Engineer: The target is an HMA domain-containing protein from Methylobacteriaceae: MVRYKVEKMGCGGCAKGVTRAVLGVEPEARVDIDLGAKLVTVSGAGGPAERIARAITAAGYPAEPLPAAA

The starting antibody Fv, numbered sequentially along each chain, is: VH: QVQLVESGGGVVRPGRSLRLSCAASGFTFSSYSMNWVRQAPGKGLEWVAYISSLSDPIYYRDSVKGRFTISRDDSKNTLYLQMNSLRTEDTAVYYCARLRTITVSYPDNDDDDDVWGLGTTVTVSS VL: DIVMTQSPLSLSVTPGEPASISCRSSQSLDEDDDFDLVDWYLQKPGHSPQLLIYLASNRASGVPDRFSGSGSGTEYTLKISRVEAEDVGVYYCMQHWEYPLTFGQGTKLEIK

Co-folded model of the target and the binder:
Amino acid sequence: MVRYKVEKMGCGGCAKGVTRAVLGVEPEARVDIDLGAKLVTVSGAGGPAERIARAITAAGYPAEPLPAAA
Amino acid sequence: QVQLVESGGGVVRPGRSLRLSCAASGFTFSSYSMNWVRQAPGKGLEWVAYISSLSDPIYYRDSVKGRFTISRDDSKNTLYLQMNSLRTEDTAVYYCARLRTITVSYPDNDDDDDVWGLGTTVTVSS
Amino acid sequence: DIVMTQSPLSLSVTPGEPASISCRSSQSLDEDDDFDLVDWYLQKPGHSPQLLIYLASNRASGVPDRFSGSGSGTEYTLKISRVEAEDVGVYYCMQHWEYPLTFGQGTKLEIK
């Protein structure tokens, strides 16, 4: 799984847009959003983390993958 | 067993301080954002504060900003609420809560449901 | 801040009969009807709150089928198809569309 920081995700409408962007490139993935933290966790994705980050960014929400936890 | 246990409540005079603790067990505490929610006697639920799994950002309800500080120590699996300059209107049962985040998945996962403590009572009176 | 307004604030129901609780938000919580960030809670007497419904219509783990949620935009409804004695308590809606998180005032359900 990969976590993405999405600083511009300020409300439920933004979270909806981000979720649609992820599922558009990874329709079988699980998407978990902590709106307070501006954090998106994607599990069960088959493709690279950068593809998901690009999809979220292309939807208007610049996204940065976070490093894996130590 | 997923569990949250609050402590540190008590009876204090206005203007004094209390520190609430919430011990977490049965889940990876460092992976979850945490909240304090309170309930005044005979009243409804009122959200108080939020801290992210990354410890930043933090949010407060307006009535406690500048007086309360939420914090966490992930090495001890513990959430804190430092309550300064207490007022009579802060009298409540304080709940430690891991609230469900927004999840869109196939399939749903039961581990995402809310976890609430039993609460600790804070009474602020003269 | 988003205000959540519950109606009614008190219900008295004969066992086996249905109950319905509504919650209105002061602003729309989803314009397209597929991302409704409203949860429902039950607080039984002497207990902490428990999640019943998330995302307006999904039952939490272990919640009986007699509980259902619906709604979109500004109007949300919790229904109990047949009230049982164990359903006594105070019901709250909560929005998590934005911070600060806000609850409705609560609806007290009693058995007649």

Analyst: All structures and binding effects here are computed estimates that experiments would have to confirm.

Engineer: The first candidate has leucine in place of VH Tyr50 and VL Tyr99, and tyrosine in place of VH Thr103. What happens?

Analyst: Both original tyrosines contact target Gly36. VH Tyr50 also hydrogen-bonds to target Asp34 and Ala37, and VH Thr103 contacts target Arg30 and Asp32. The candidate underperforms in silico. The leucines make little contact, the new tyrosine meets target Asp34, and the antibody shifts. Losing the rings may contribute, but no mutation is isolated.

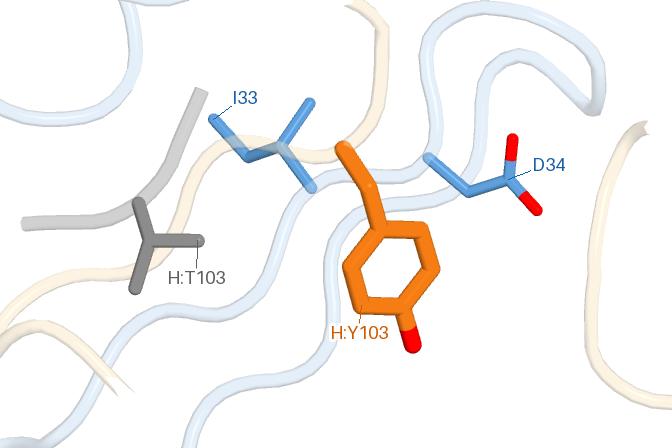
Tyrosine (orange) in place of VH Thr103 (gray, overlaid on the new pose), near target Ile33 and Asp34 (blue). Only one of the repeated predictions is pictured each time, with dashes for its possible hydrogen bonds; some don't hold up in repeat predictions, and the text doesn't count them.

Engineer: What about threonine in place of VH Tyr50 and Tyr59, with tryptophan in place of VL Phe35?

Analyst: Both tyrosines lie against target Gly36, and the phenylalanine against target Ala15 and Lys16. The combination is predicted to be neutral, so the parent sequence stays. Neither threonine holds a contact, while tryptophan keeps both and adds a backbone hydrogen bond to target Lys16, possibly compensating.

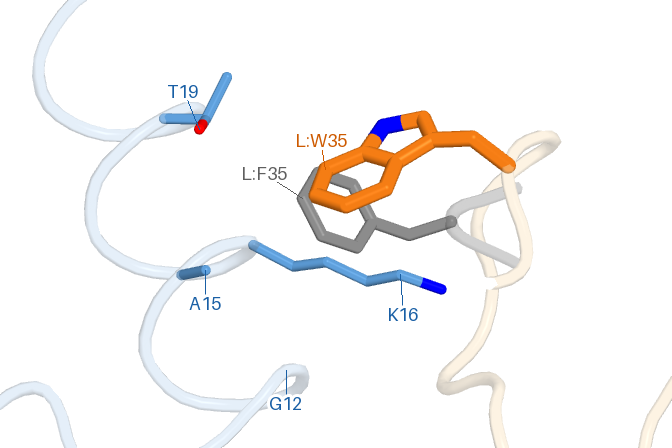
Tryptophan in place of VL Phe35, near target Ala15 and Lys16.

Engineer: And tyrosine in place of VH Pro57, which touches target Ala37?

Analyst: The predicted effect is strongly positive, and this becomes the parent sequence. The tyrosine covers target Gly36, Ala37 and Lys38 and hydrogen-bonds to target Glu7, while VH Asp56 gains a salt bridge with target Lys5. A broad ring probably fits well over small glycine and alanine, with its hydroxyl reaching the acid.

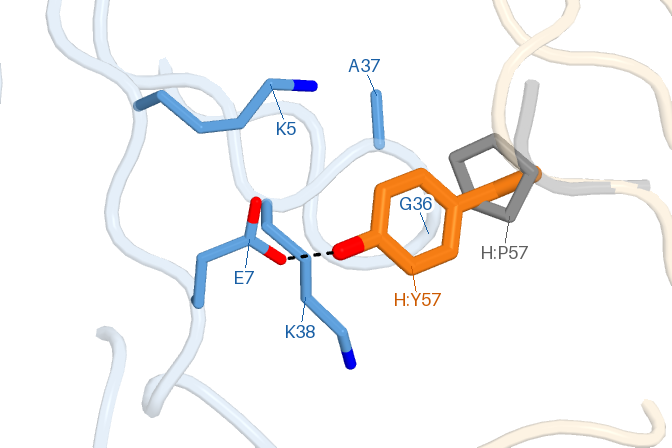
Tyrosine in place of VH Pro57, near target Glu7 and Gly36 to Lys38.

Engineer: How about isoleucine in place of VH Thr103, which rests against target Arg30?

Analyst: It is computed to be favorable and is carried forward. Isoleucine only grazes target Val31 and Asp32, but VH Asp112 no longer sits close to target Asp32. Reduced repulsion may help, though the direct contacts explain little.

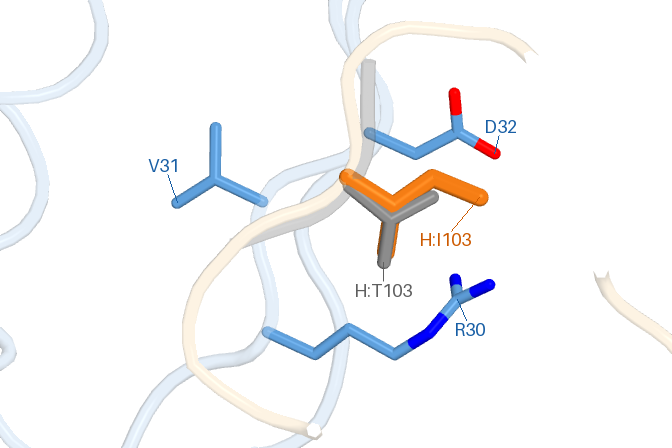
Isoleucine in place of VH Thr103, near target Arg30 to Asp32.

Engineer: What does leucine in place of VL Trp97 do?

Analyst: The tryptophan spans target Cys11, Gly12 and Gly13, with a backbone hydrogen bond to the middle residue. Leucine is predicted to be deleterious. It merely brushes target Gly12 and Leu35, suggesting that this glycine-rich patch prefers a wide, flat partner.

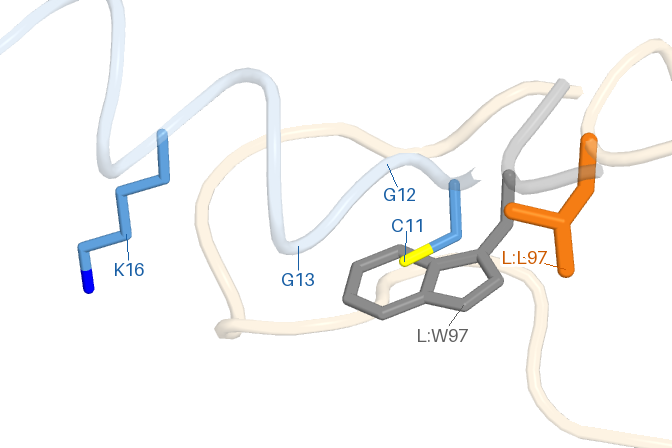
Leucine in place of VL Trp97, near target Cys11 to Gly13.

Engineer: And lysine in place of VH Tyr106, which leans on target Arg30?

Analyst: The predicted effect is neutral, and the mutation is not kept. Lysine retains that contact and adds hydrogen bonds with target Glu28 and Arg30, perhaps just offsetting the lost ring.

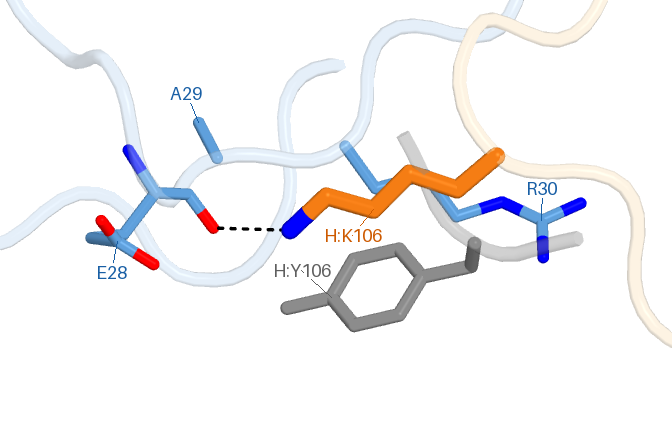
Lysine in place of VH Tyr106, near target Glu28 to Arg30.

Engineer: What about asparagine in place of VH Tyr59, which covers target Gly36 and hydrogen-bonds to its backbone?

Analyst: It underperforms in silico. The shorter side chain scarcely reaches that glycine. Lost contact is a plausible but incomplete explanation, since threonine here is tolerated alongside other mutations in an earlier parent sequence.

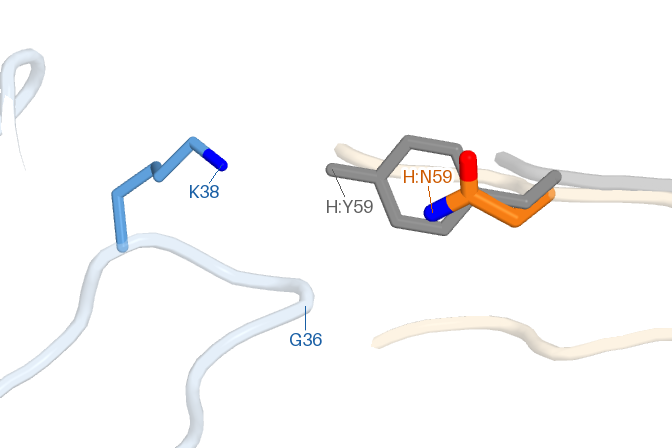
Asparagine in place of VH Tyr59, near target Gly36 and Lys38.

Engineer: Consider asparagine in place of VH Thr101, tyrosine in place of VH Ser105, and lysine in place of VL His96.

Analyst: The originals only skim the target, around its Ile33, Leu23 and Leu35 respectively. This candidate outperforms in silico and becomes the parent sequence. Asparagine lies along target Asp32 to Asp34, hydrogen-bonding to the first, and tyrosine settles against target Thr19 and Leu23. Lysine stays marginal. The fuller polar and hydrophobic contacts probably help, but the credit cannot be divided.

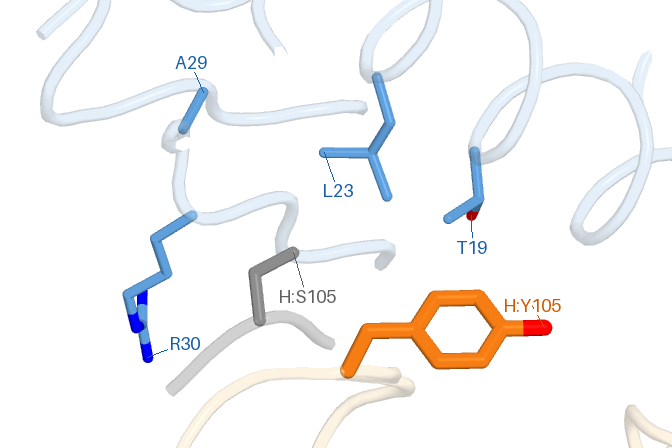
Tyrosine in place of VH Ser105, near target Thr19 and Leu23.

Engineer: What about aspartate in place of VH Tyr57, asparagine in place of VH Ile102, and serine in place of VH Tyr106?

Analyst: On the target, these contact Glu7 and Gly36 to Lys38, then Ile33, then Ala29 and Arg30. The predicted effect is strongly negative. Aspartate forms salt bridges with target Lys5 and Lys38, and serine hydrogen-bonds to target Arg30, but asparagine keeps only the backbone bond to target Ile33. New polar bonds apparently cannot replace the lost packing.

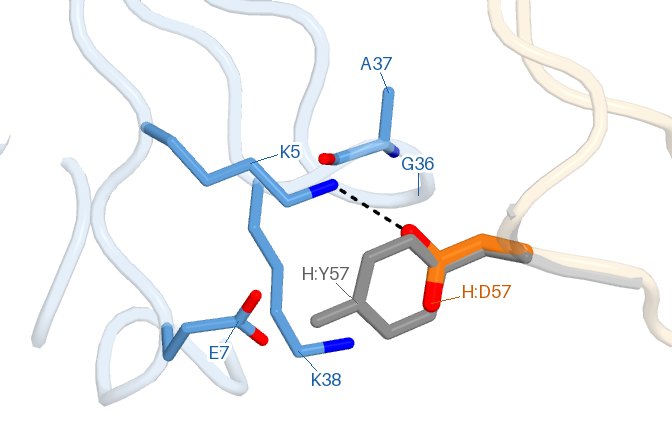
Aspartate in place of VH Tyr57, near target Lys5, Glu7 and Lys38.

Engineer: And glycine in place of VH Tyr57, the ring over target Gly36 to Lys38?

Analyst: That is computed to be unfavorable. Only a faint contact with target Gly36 remains, and the bond to target Glu7 disappears. This suggests that tyrosine's benefit comes from its own side chain, beyond simply removing proline.

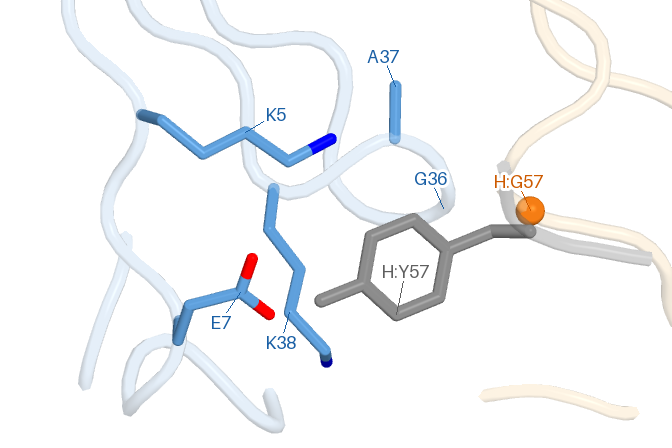
Glycine in place of VH Tyr57, near target Glu7 and Gly36.

Engineer: How about asparagine in place of VH Tyr57, threonine in place of VH Asn101, and serine in place of VH Tyr106?

Analyst: Their target partners include Glu7, Asp32 and Ala29 respectively. The candidate is predicted to be deleterious. Asparagine bonds to target Lys5 instead of Glu7, threonine keeps the bond to target Asp32 with less packing, and serine loses target Ala29. Thinner contact overall is the likely cost.

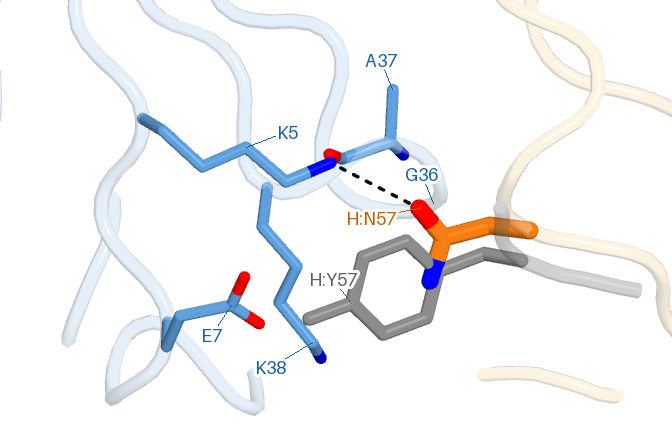
Asparagine in place of VH Tyr57, near target Lys5, Gly36 and Ala37.

Engineer: And methionine in place of VL Trp97, which spans target Cys11 to Gly13?

Analyst: The predicted effect is negative. Methionine preserves the contact and backbone bond with target Gly12 but loses both neighbors. As with leucine, hydrophobicity seems insufficient without the ring's breadth.

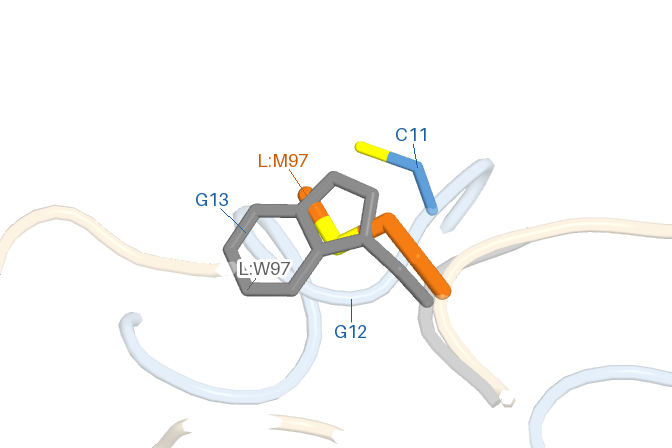
Methionine in place of VL Trp97, near target Cys11 to Gly13.

Engineer: Consider leucine in place of VH Asp56, asparagine in place of VH Tyr57, and glutamate in place of VL Asp30.

Analyst: The aspartates pair with target Lys5 and Lys16 respectively, and the tyrosine with target Glu7. This underperforms in silico by a wide margin. All those links disappear, even though glutamate keeps the charge. Their combined loss probably matters, and reach may count as well as charge.

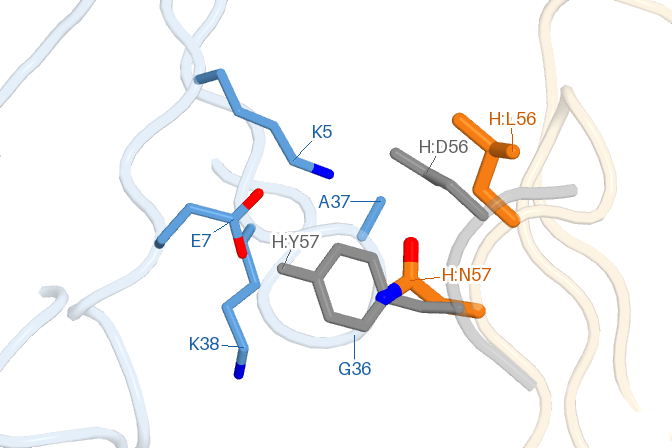
Leucine in place of VH Asp56 and asparagine in place of VH Tyr57, near target Lys5 and Glu7.

Engineer: What about threonine in place of VH Ser33, isoleucine in place of VH Tyr57, and serine in place of VH Asn101?

Analyst: The originals hydrogen-bond to target Asp34, Glu7 and Asp32 respectively. The set is computed to be highly unfavorable. Those bonds vanish, the antibody repositions, and isoleucine meets target Leu39. Bonds to these acids may help hold the orientation.

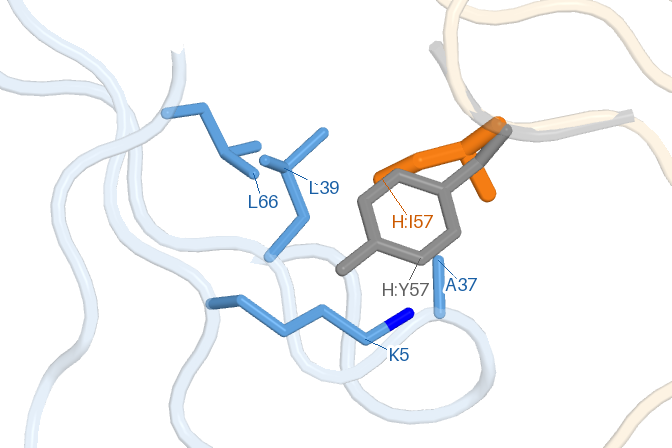
Isoleucine in place of VH Tyr57, with the old binder overlaid on the new pose, near target Ala37 and Leu39.

Engineer: And lysine in place of VH Tyr50, which engages target Asp34, Gly36 and Ala37?

Analyst: It is predicted to be deleterious. Lysine forms a salt bridge with target Asp34, but the antibody moves, and VH Ser33 loses its bond to that acid. The rearrangement seems to cost more than the charge pair returns.

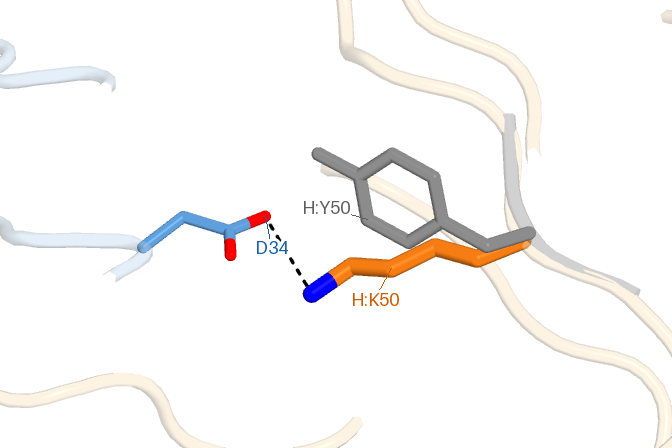
Lysine in place of VH Tyr50, with the old binder overlaid on the new pose, near target Asp34.

Engineer: How about isoleucine in place of VH Tyr57, threonine in place of VH Ile102, and serine in place of VH Tyr106?

Analyst: Their target contacts include Lys38, Ile33 and Ala29 respectively. The predicted effect is strongly negative. In a shifted pose, the replacements rest against target Leu39, Leu35 and Arg30, and VH Tyr50 loses target Gly36 and Ala37. Smaller side chains plausibly loosen the fit, though none can be singled out.

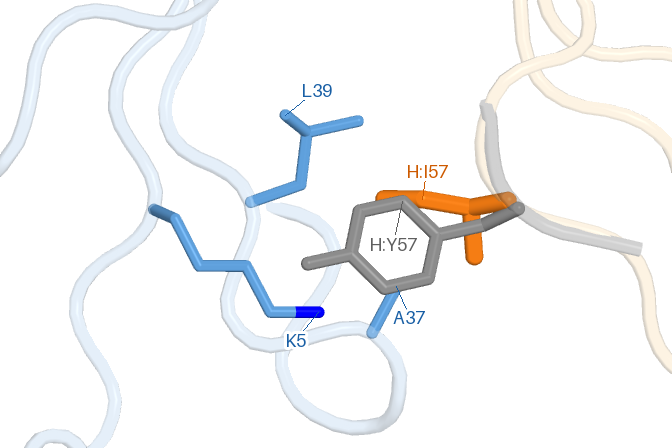
Isoleucine in place of VH Tyr57, with the old binder overlaid on the new pose, near target Lys5 and Leu39.

Engineer: Which candidate is best overall?

Analyst: The one carrying VH Tyr57, Asn101, Ile103 and Tyr105 with VL Lys96. It far outperforms the starting antibody in silico, with a confidently predicted interface: VH: QVQLVESGGGVVRPGRSLRLSCAASGFTFSSYSMNWVRQAPGKGLEWVAYISSLSDYIYYRDSVKGRFTISRDDSKNTLYLQMNSLRTEDTAVYYCARLRNIIVYYPDNDDDDDVWGLGTTVTVSS VL: DIVMTQSPLSLSVTPGEPASISCRSSQSLDEDDDFDLVDWYLQKPGHSPQLLIYLASNRASGVPDRFSGSGSGTEYTLKISRVEAEDVGVYYCMQKWEYPLTFGQGTKLEIK

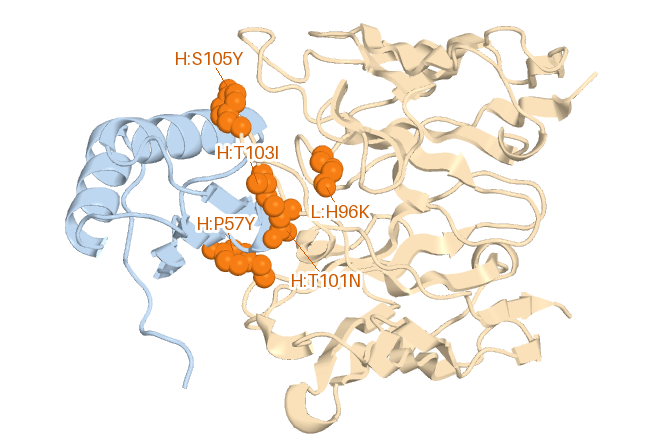
The final complex, with the target pale blue, the binder pale orange and mutated side chains as orange spheres.

Engineer: What does this target want from a binder?

Analyst: The predictions favor broad aromatic rings over the target's glycines: VL Trp97 at target Gly12 and Gly13, and VH Tyr57 at target Gly36, supported less conclusively by VH Tyr50 and Tyr59. Along the target's Arg30 to Asp34 strand, they favor hydrogen bonding from VH Ser33 and Asn101 beside hydrophobic VH Ile102 and Ile103, with VH Tyr105 against the neighboring helix. Of that group, only VH Ile103 is assessed alone.

The best model also pairs acids with the target's basic residues: VH Asp56 with target Lys5, and VL Asp30, Asp32 and Asp34 with the target's Lys16 and Arg20 patch. The predictions argue against shrinking VH Tyr57 or VL Trp97, and against trading a well-seated ring for a salt bridge.